The target is a Holliday junction resolvase from the TACK group of archaea.

Target sequence, which may be a single domain of the protein: MNRQYARGRAYEYKALIKLREEGWLAQRSAASHSPIDIFAGKGAQTVLIQIKSGKARVKEADRQVLREWAQAFNAKAEIWHFQKRKAISVELVFP

Starting nanobody, numbered sequentially along its chain: EVQLVESGGGLVQTGGSLRLSCTASGSISSFLGMGWYRQVPGTQYELVAGILRSGSTHYEDSVKGRFTISRDNAKNTLYLQMNSLKPEDTGMYYCAGKLRGETPLSWGQGTQVTVSS

Predicted starting complex, target first:
């Protein structure tokens, strides 16, 4: 059984904790159909985050959606890559 | 510069409803995206709901199923229908939008929403 869904939920929780410790007001994005997992705000800054677990590659179509939303809201878009027993890898998608 | 003006805020009891309006001085179809942000004073802004020119929408998880963002291009107005309101929804609500190019977001002045127990 692929446990990626349960692991993905745990990684979103870890990301929310890290963001809040750094002073962001971070919330999960609601939608099974959105590539954006977290919206976070700090002052007038906004960051949009997609959480990826395991070795799965992020599709270019998902990157384009992240860029479109980030451009439309003057936000930064990032992909946070979680792998078992490894440090978080953060990829900048926009600007 | 396009001006955005919010209205429809107020005091409402838990479980109540409000509809916020945001009227633009220019065509809202020119925005790449528009949205509603909220803030408790002294805290950060959070995007509560957003809509792209394409019609694609985003909602914060805590408001999904209770809030609906929509727009009426003929009236140059963005709406936020807020149902089943909770005290946690209390805050200053701002309409904001991004015009094509590198200009900053256009922001309205805000409208206060207060949800009492």
């Amino acid at each position: 059984m692929n446990r990626q869904y349960a692991r993905g939920r745990a990684y979103e929780y870890k990301a929310l904790i890290k963001l809040r410790e750094e002073g962001w007001l971070a919330q999960r994005s609601a939608a099974s159909h959105s590539p954006i997992d977290i919206f976070a705000g700090k002052g007038a800054q906004t960051v949009l985050i997609q959480i990826k677990s395991g070795k799965a590659r992020v599709k270019e179509a998902d990157r384009q959606v992240l860029r479109e939303w980030a451009q439309a809201f003057n936000a930064k878009a990032e992909i946070w890559h979680f792998q078992k027993r490894k440090a978080i890898s953060v990829e900048l998608v926009f600007p | 510069e396009v001006q955005l003006v919010e209205s429809g805020g107020g005091l409402v009891q838990t479980g109540g409803s409000l509809r916020l309006s945001c009227t633009a001085s220019g065509s809202i179809s020119s925005f790449l995206g528009m949205g509603w942000y909220r803030q408790v004073p002294g805290t950060q802004y959070e995007l509560v709901a957003g809509i792209l020119r394409s019609g694609s929408t985003h909602y914060e998880d805590s408001v999904k199923g209770r809030f609906t963002i929509s727009r009426d291009n003929a009236k140059n107005t963005l709406y936020l229908q807020m149902n089943s309101l909770k005290p946690e929804d209390t805050g200053m609500y701002y309409c904001a939008g991004k015009l094509r190019g590198e200009t900053p977001l256009s922001w309205g002045q805000g409208t206060q929403v207060t949800v009492s127990s």

All structures and binding effects described here are computed predictions, and none has been measured.

The first round makes K98R+P104S in the nanobody's CDR3, and predicted binding is essentially unchanged. K98 lies against target A72 and N74 and hydrogen-bonds to N74. Arginine keeps the A72 contact but bonds to the backbone of target Q71 instead, apparently an even trade. Position 104 only grazes target N74, as either proline or serine. The starting sequence remains the best design so far.

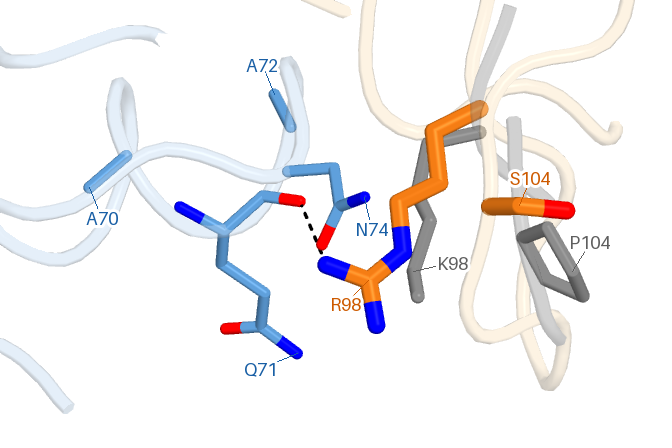
K98R+P104S near target A70, Q71, A72 and N74, with old side chains in gray, new ones in orange and target residues in blue. Here and below, any dashes link polar atoms that lie close in one sampled model; the text goes by what most predictions agree on, which may be fewer bonds.

With G33R in CDR1, the nanobody is far less likely to bind, by the model. G33 sits at the edge of contact with target A72 and F73, and the arginine variant has no reliable docked structure. Glycine has no side chain and tolerates unusual backbone angles, so arginine may either crowd the target or distort the loop.

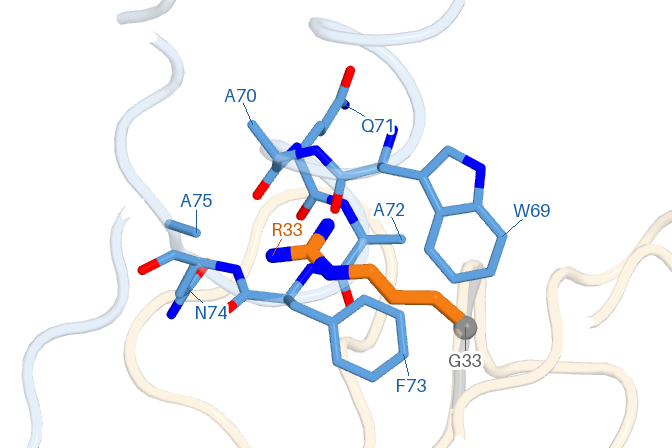
G33R, overlaid on the earlier design's pose, with target W69 through A75.

T103L in CDR3 decreases predicted affinity. Both threonine and leucine only skim target N74, so local contacts do not explain the result. The losses lie in the binder's framework: Q44 gives up its hydrogen bond to the backbone of target G23, E46 leaves target L25, and D61 leaves target A30.

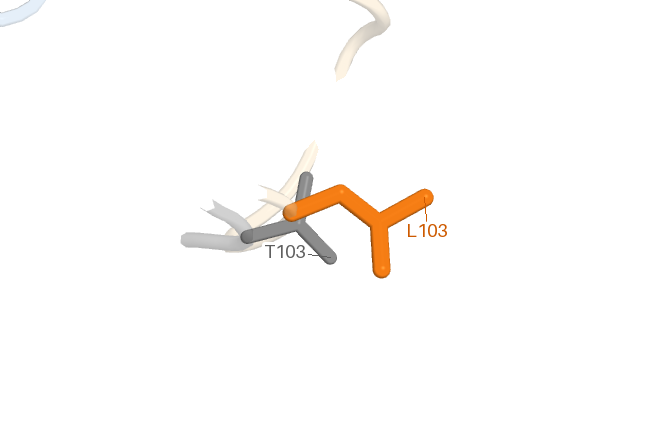
T103L, with no target residue near enough to be shown.

S54E+P104Y is expected to be a weaker binder. The CDR2 edit replaces a serine on the fringe of target E68 with a glutamate, bringing like charges together. Tyrosine at 104 makes no more of target N74 than proline does, and binder L32 loses contact with target Q71. Repulsion is a plausible cause, though the effects of the two edits cannot be separated.

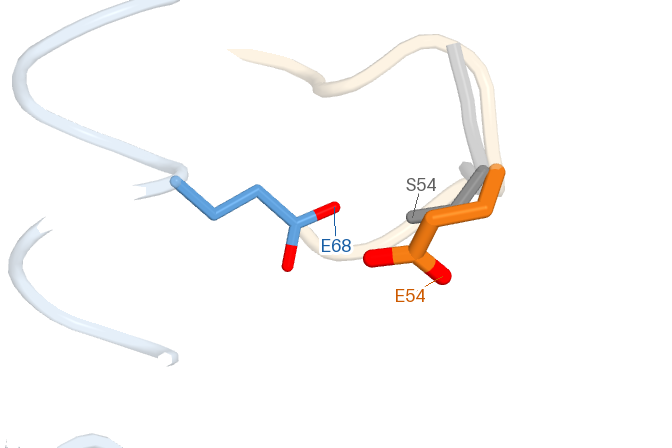
S54E beside target E68.

The next round pairs G33R+G50F, and predicted binding is much weaker. G50, in CDR2, lies just within reach of target W69 and F73. With both glycines replaced by large residues, the model cannot place the nanobody with confidence. G33R does this by itself, so little is learned about phenylalanine at 50.

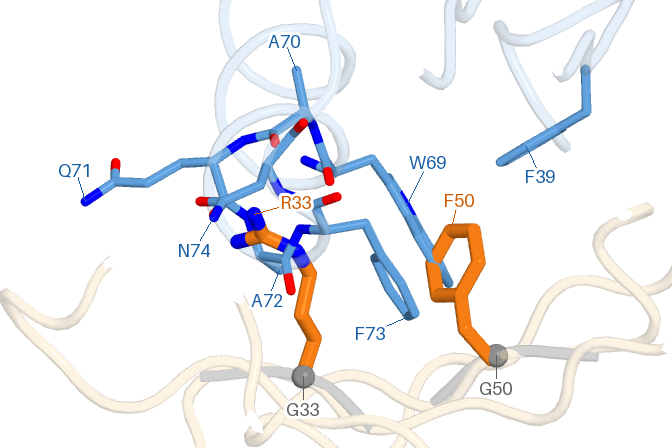
G33R+G50F, superimposed on the earlier design's pose, with target F39 and W69 through N74.

H58L+K98N brings a large increase in predicted affinity. In CDR2, H58 hydrogen-bonds to target S29 while resting against target F39 and W69. Leucine gives up S29, keeps both aromatic neighbors and adds target I36. These three form a hydrophobic patch, which plausibly suits an aliphatic side chain better than a polar ring.

In CDR3, N98 stays against target A72 and exchanges the lysine's hydrogen bond to N74 for one to the Q71 backbone. Elsewhere, binder E60 gains contact with target F39 as binder L47 loses it, and binder T103 settles against target N74. Neither edit is tested alone, so the credit belongs to the pair. Both are carried forward in the new best design so far.

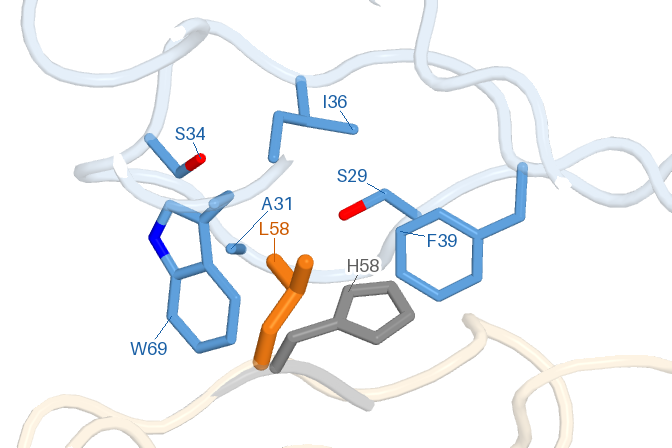
H58L among target S29, A31, S34, I36, F39 and W69.

Y59N in CDR2 scores about level with that design and is not kept. Tyrosine and asparagine make the same backbone-to-backbone hydrogen bond with target A30. A bond between main-chain atoms needs no particular side chain, which probably explains the tolerance.

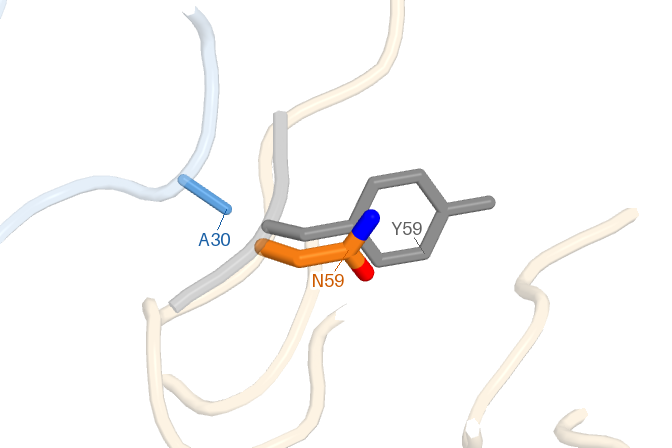
Y59N next to target A30.

For G33S+L52Y, predicted binding is far weaker. L52, in CDR2, normally nestles against target E68 and W69, but this variant yields no trustworthy complex whose contacts could be compared. Even a small serine may be too much at 33, or tyrosine may overfill the space at 52.

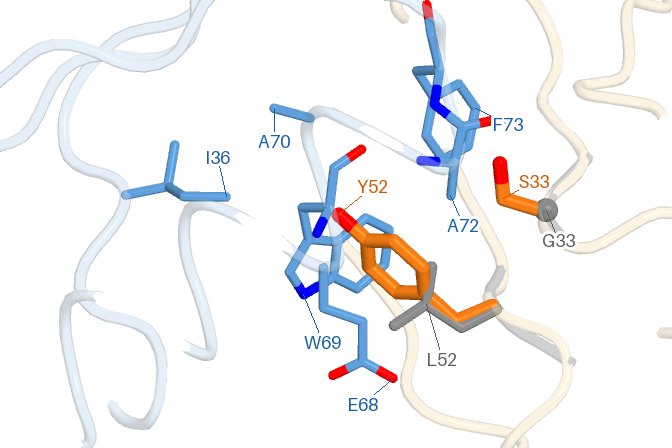
G33S+L52Y, placed on the earlier design's pose, with target I36, E68, W69, A70, A72 and F73.

P104S, now made alone, increases predicted affinity. Serine is as marginal to target N74 as proline is, and the gains appear at other residues. Binder N98 adds a backbone-to-backbone hydrogen bond with target A72, binder T103 replaces its packing on target N74 with a hydrogen bond from its own backbone, and framework Y37 bonds to target T46.

Proline restricts the backbone, so its removal may let CDR3 align its polar groups with the target. The same edit gives no net gain alongside K98R in the first round, which suggests that the benefit depends on the surrounding sequence. P104S joins H58L+K98N in the best design so far.

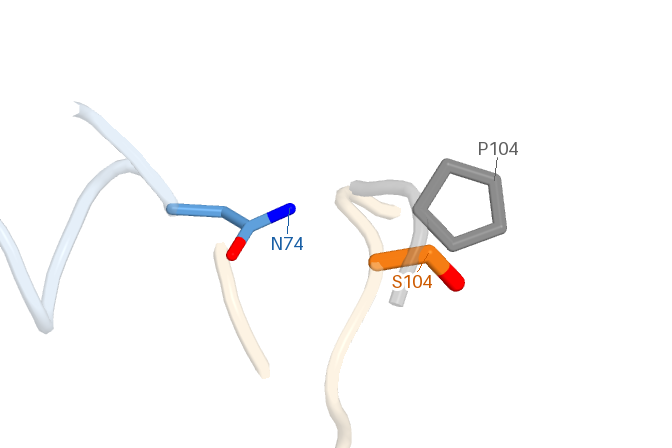
P104S near target N74.

L32N+G33F makes the nanobody much less likely to bind, by the model. In CDR1, L32 ordinarily leans on target Q71 and A72. The edits swap it for a polar residue and put a ring on the neighboring glycine, and no dependable binding pose emerges. Every variant that replaces G33 shares this outcome, making that position the likelier cause, although L32N may contribute.

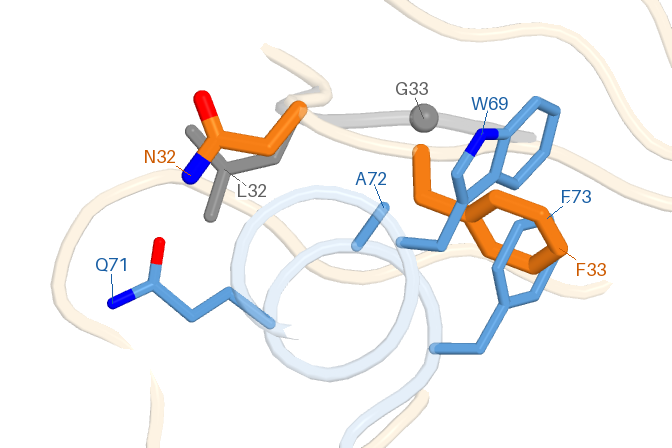
L32N+G33F, overlaid on the earlier design's pose, with target W69, Q71, A72 and F73.

T57F+Y59L in CDR2 leaves predicted affinity about where it was. Phenylalanine at 57 only brushes target A31 and W69, hardly more than threonine achieves with W69. Leucine at 59 preserves the main-chain bond to target A30, as asparagine does. Binder L47 regains target F39, while binder L58 slips off target I36 and binder Y37 loses its bond to target T46. The edits are not retained.

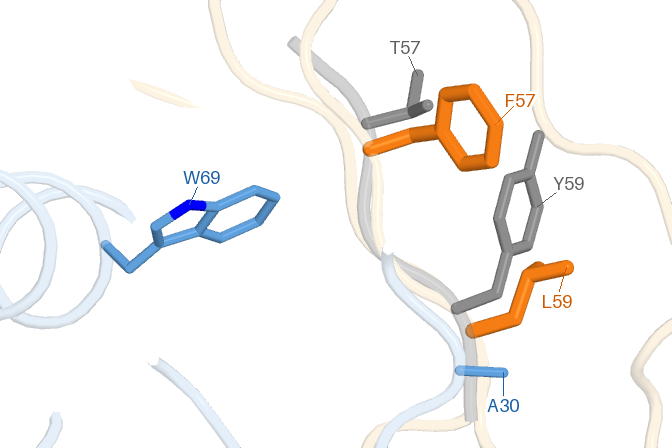
T57F+Y59L with target A30 and W69.

With G50P, the design scores far below the best design so far. Proline rests against target W69 and F73, which glycine only approaches, and binder L47 picks up target F39. However, binder Y37 loses both T46 and F73 on the target, and binder E60 loses F39. The rigid ring may distort the binder's strand or displace neighboring contacts, at a cost greater than the added packing repays.

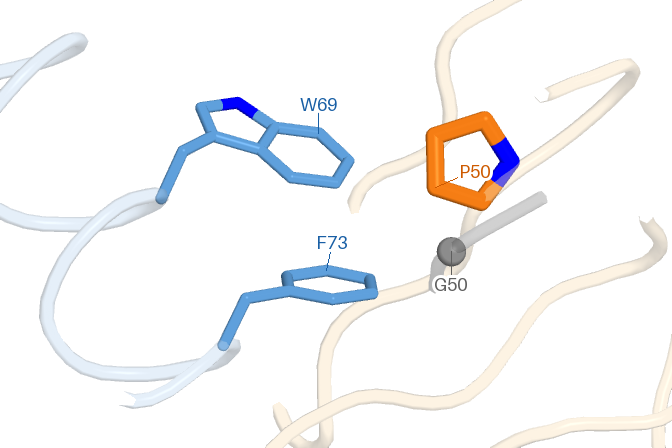
G50P against target W69 and F73.

L58K+N98R sharply decreases predicted affinity. Lysine keeps the leucine's contacts with target I36, F39 and W69, reaches A31, and hydrogen-bonds to S29 and S34. It also brings a charge to a hydrophobic patch, and the cost of shedding water there may outweigh the new bonds.

R98 still bonds to the backbone of target Q71 but lacks the asparagine's main-chain bond to A72. Binder L32, Y37 and Q44 also lose contacts, with target Q71, T46 and G43 respectively. Either edit could be responsible for the decline.

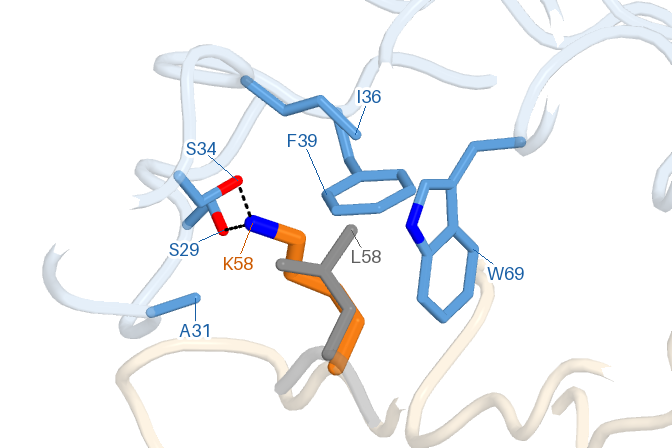
L58K among target S29, A31, S34, I36, F39 and W69.

S54K produces no appreciable change in predicted binding and is not carried forward. Lysine lies along target E68 and forms a salt bridge that serine cannot, while binder Y37 loses its bond to target T46. Salt bridges at the rim of an interface compete with water and often add little. Charge near E68 may matter mainly when it repels, as is possible with S54E.

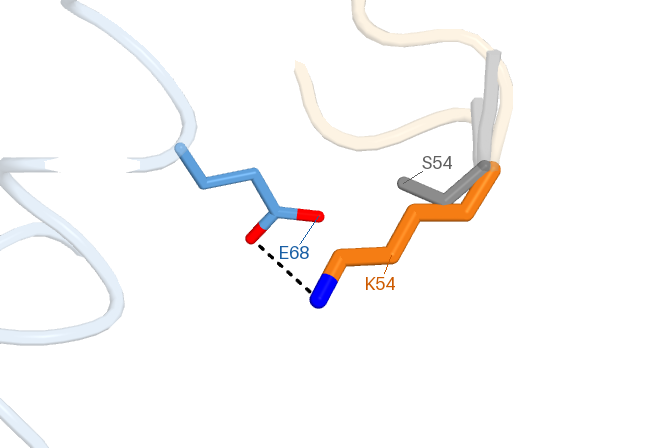
S54K beside target E68.

The L52M variant is expected to be a weaker binder. Methionine keeps the leucine's contacts with target E68 and W69 and extends to A72, and binder L47 again meets target F39. Meanwhile, binder N98 loses its main-chain bond to A72, and the bond from binder Y37 to target T46 disappears. The longer, more flexible side chain may disturb the way CDR3 meets the end of the target helix.

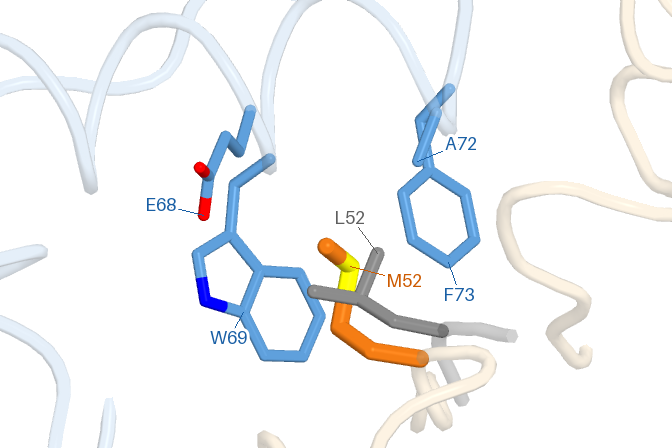
L52M with target E68, W69, A72 and F73.

L32Y scores on a par with the best design so far, which stays unchanged. Tyrosine retains the leucine's contact with target Q71 but not with A72. In CDR3, the T103 backbone bond and the L105 contact with target N74 are both lost, without an evident penalty.

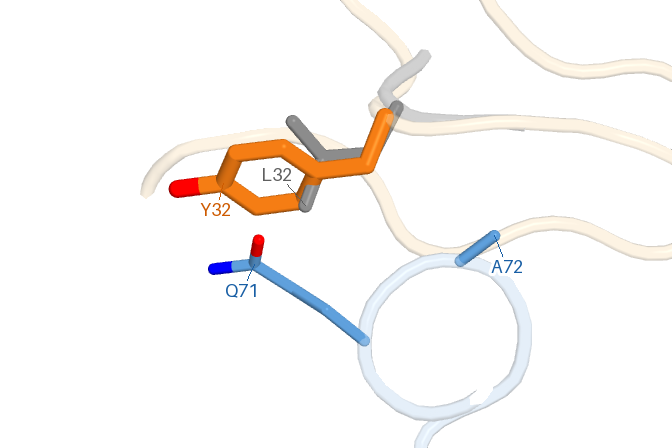
L32Y near target Q71 and A72.

With L32W, predicted binding is likewise neither stronger nor weaker. Tryptophan also touches target Q71 and gives up A72, and binder L105 loses target N74. Position 32 seems to have room for a large ring but to gain nothing from one, so leucine stays.

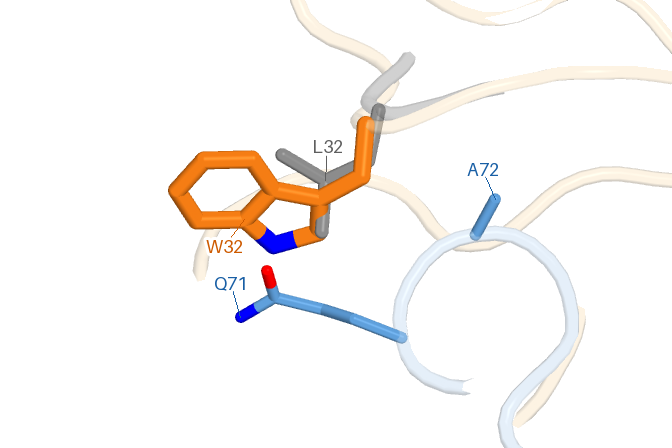
L32W near target Q71 and A72.

The best design overall carries H58L+K98N+P104S. It has a confidently modelled interface, and its predicted binding is much stronger than that of the starting nanobody.

Final sequence: EVQLVESGGGLVQTGGSLRLSCTASGSISSFLGMGWYRQVPGTQYELVAGILRSGSTLYEDSVKGRFTISRDNAKNTLYLQMNSLKPEDTGMYYCAGNLRGETSLSWGQGTQVTVSS

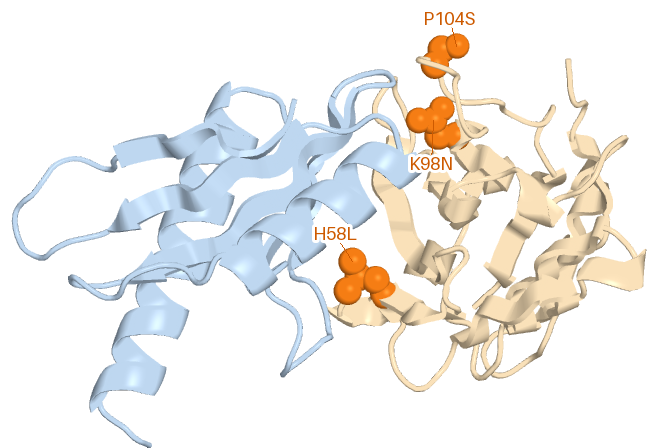
The final complex, with the target in pale blue, the binder in pale orange and the side chains that differ from the start as orange spheres.

Against this target, the predictions favor nonpolar side chains over its aromatic surface: binder L58 on target I36, F39 and W69, L52 on E68 and W69, and Y37, L47 and L105 on F73. At the end of the target helix, they favor the short polar N98, bonded to the backbones of Q71 and A72, together with serine in place of proline at 104. The support for L58 and N98 applies to them as a pair.

The framework supplies much of the remaining modelled interface, with binder Q44 bonding to the backbones of target G23 and G43 and binder D61 forming a salt bridge with target R28. These residues are never varied, so their importance is inferred from contacts alone. Binder position 59 works through its backbone and accepts varied side chains, while position 32 accepts leucine or a large aromatic.

The predictions favor keeping glycine at binder positions 33 and 50, and avoiding methionine at 52 and leucine at 103. An acidic residue facing target E68 and a lysine at 58 also look unfavorable, though each is seen only alongside another edit. Extra contacts alone do not ensure stronger predicted binding, and the favored side chains are those that appear to fit without unsettling their neighbors.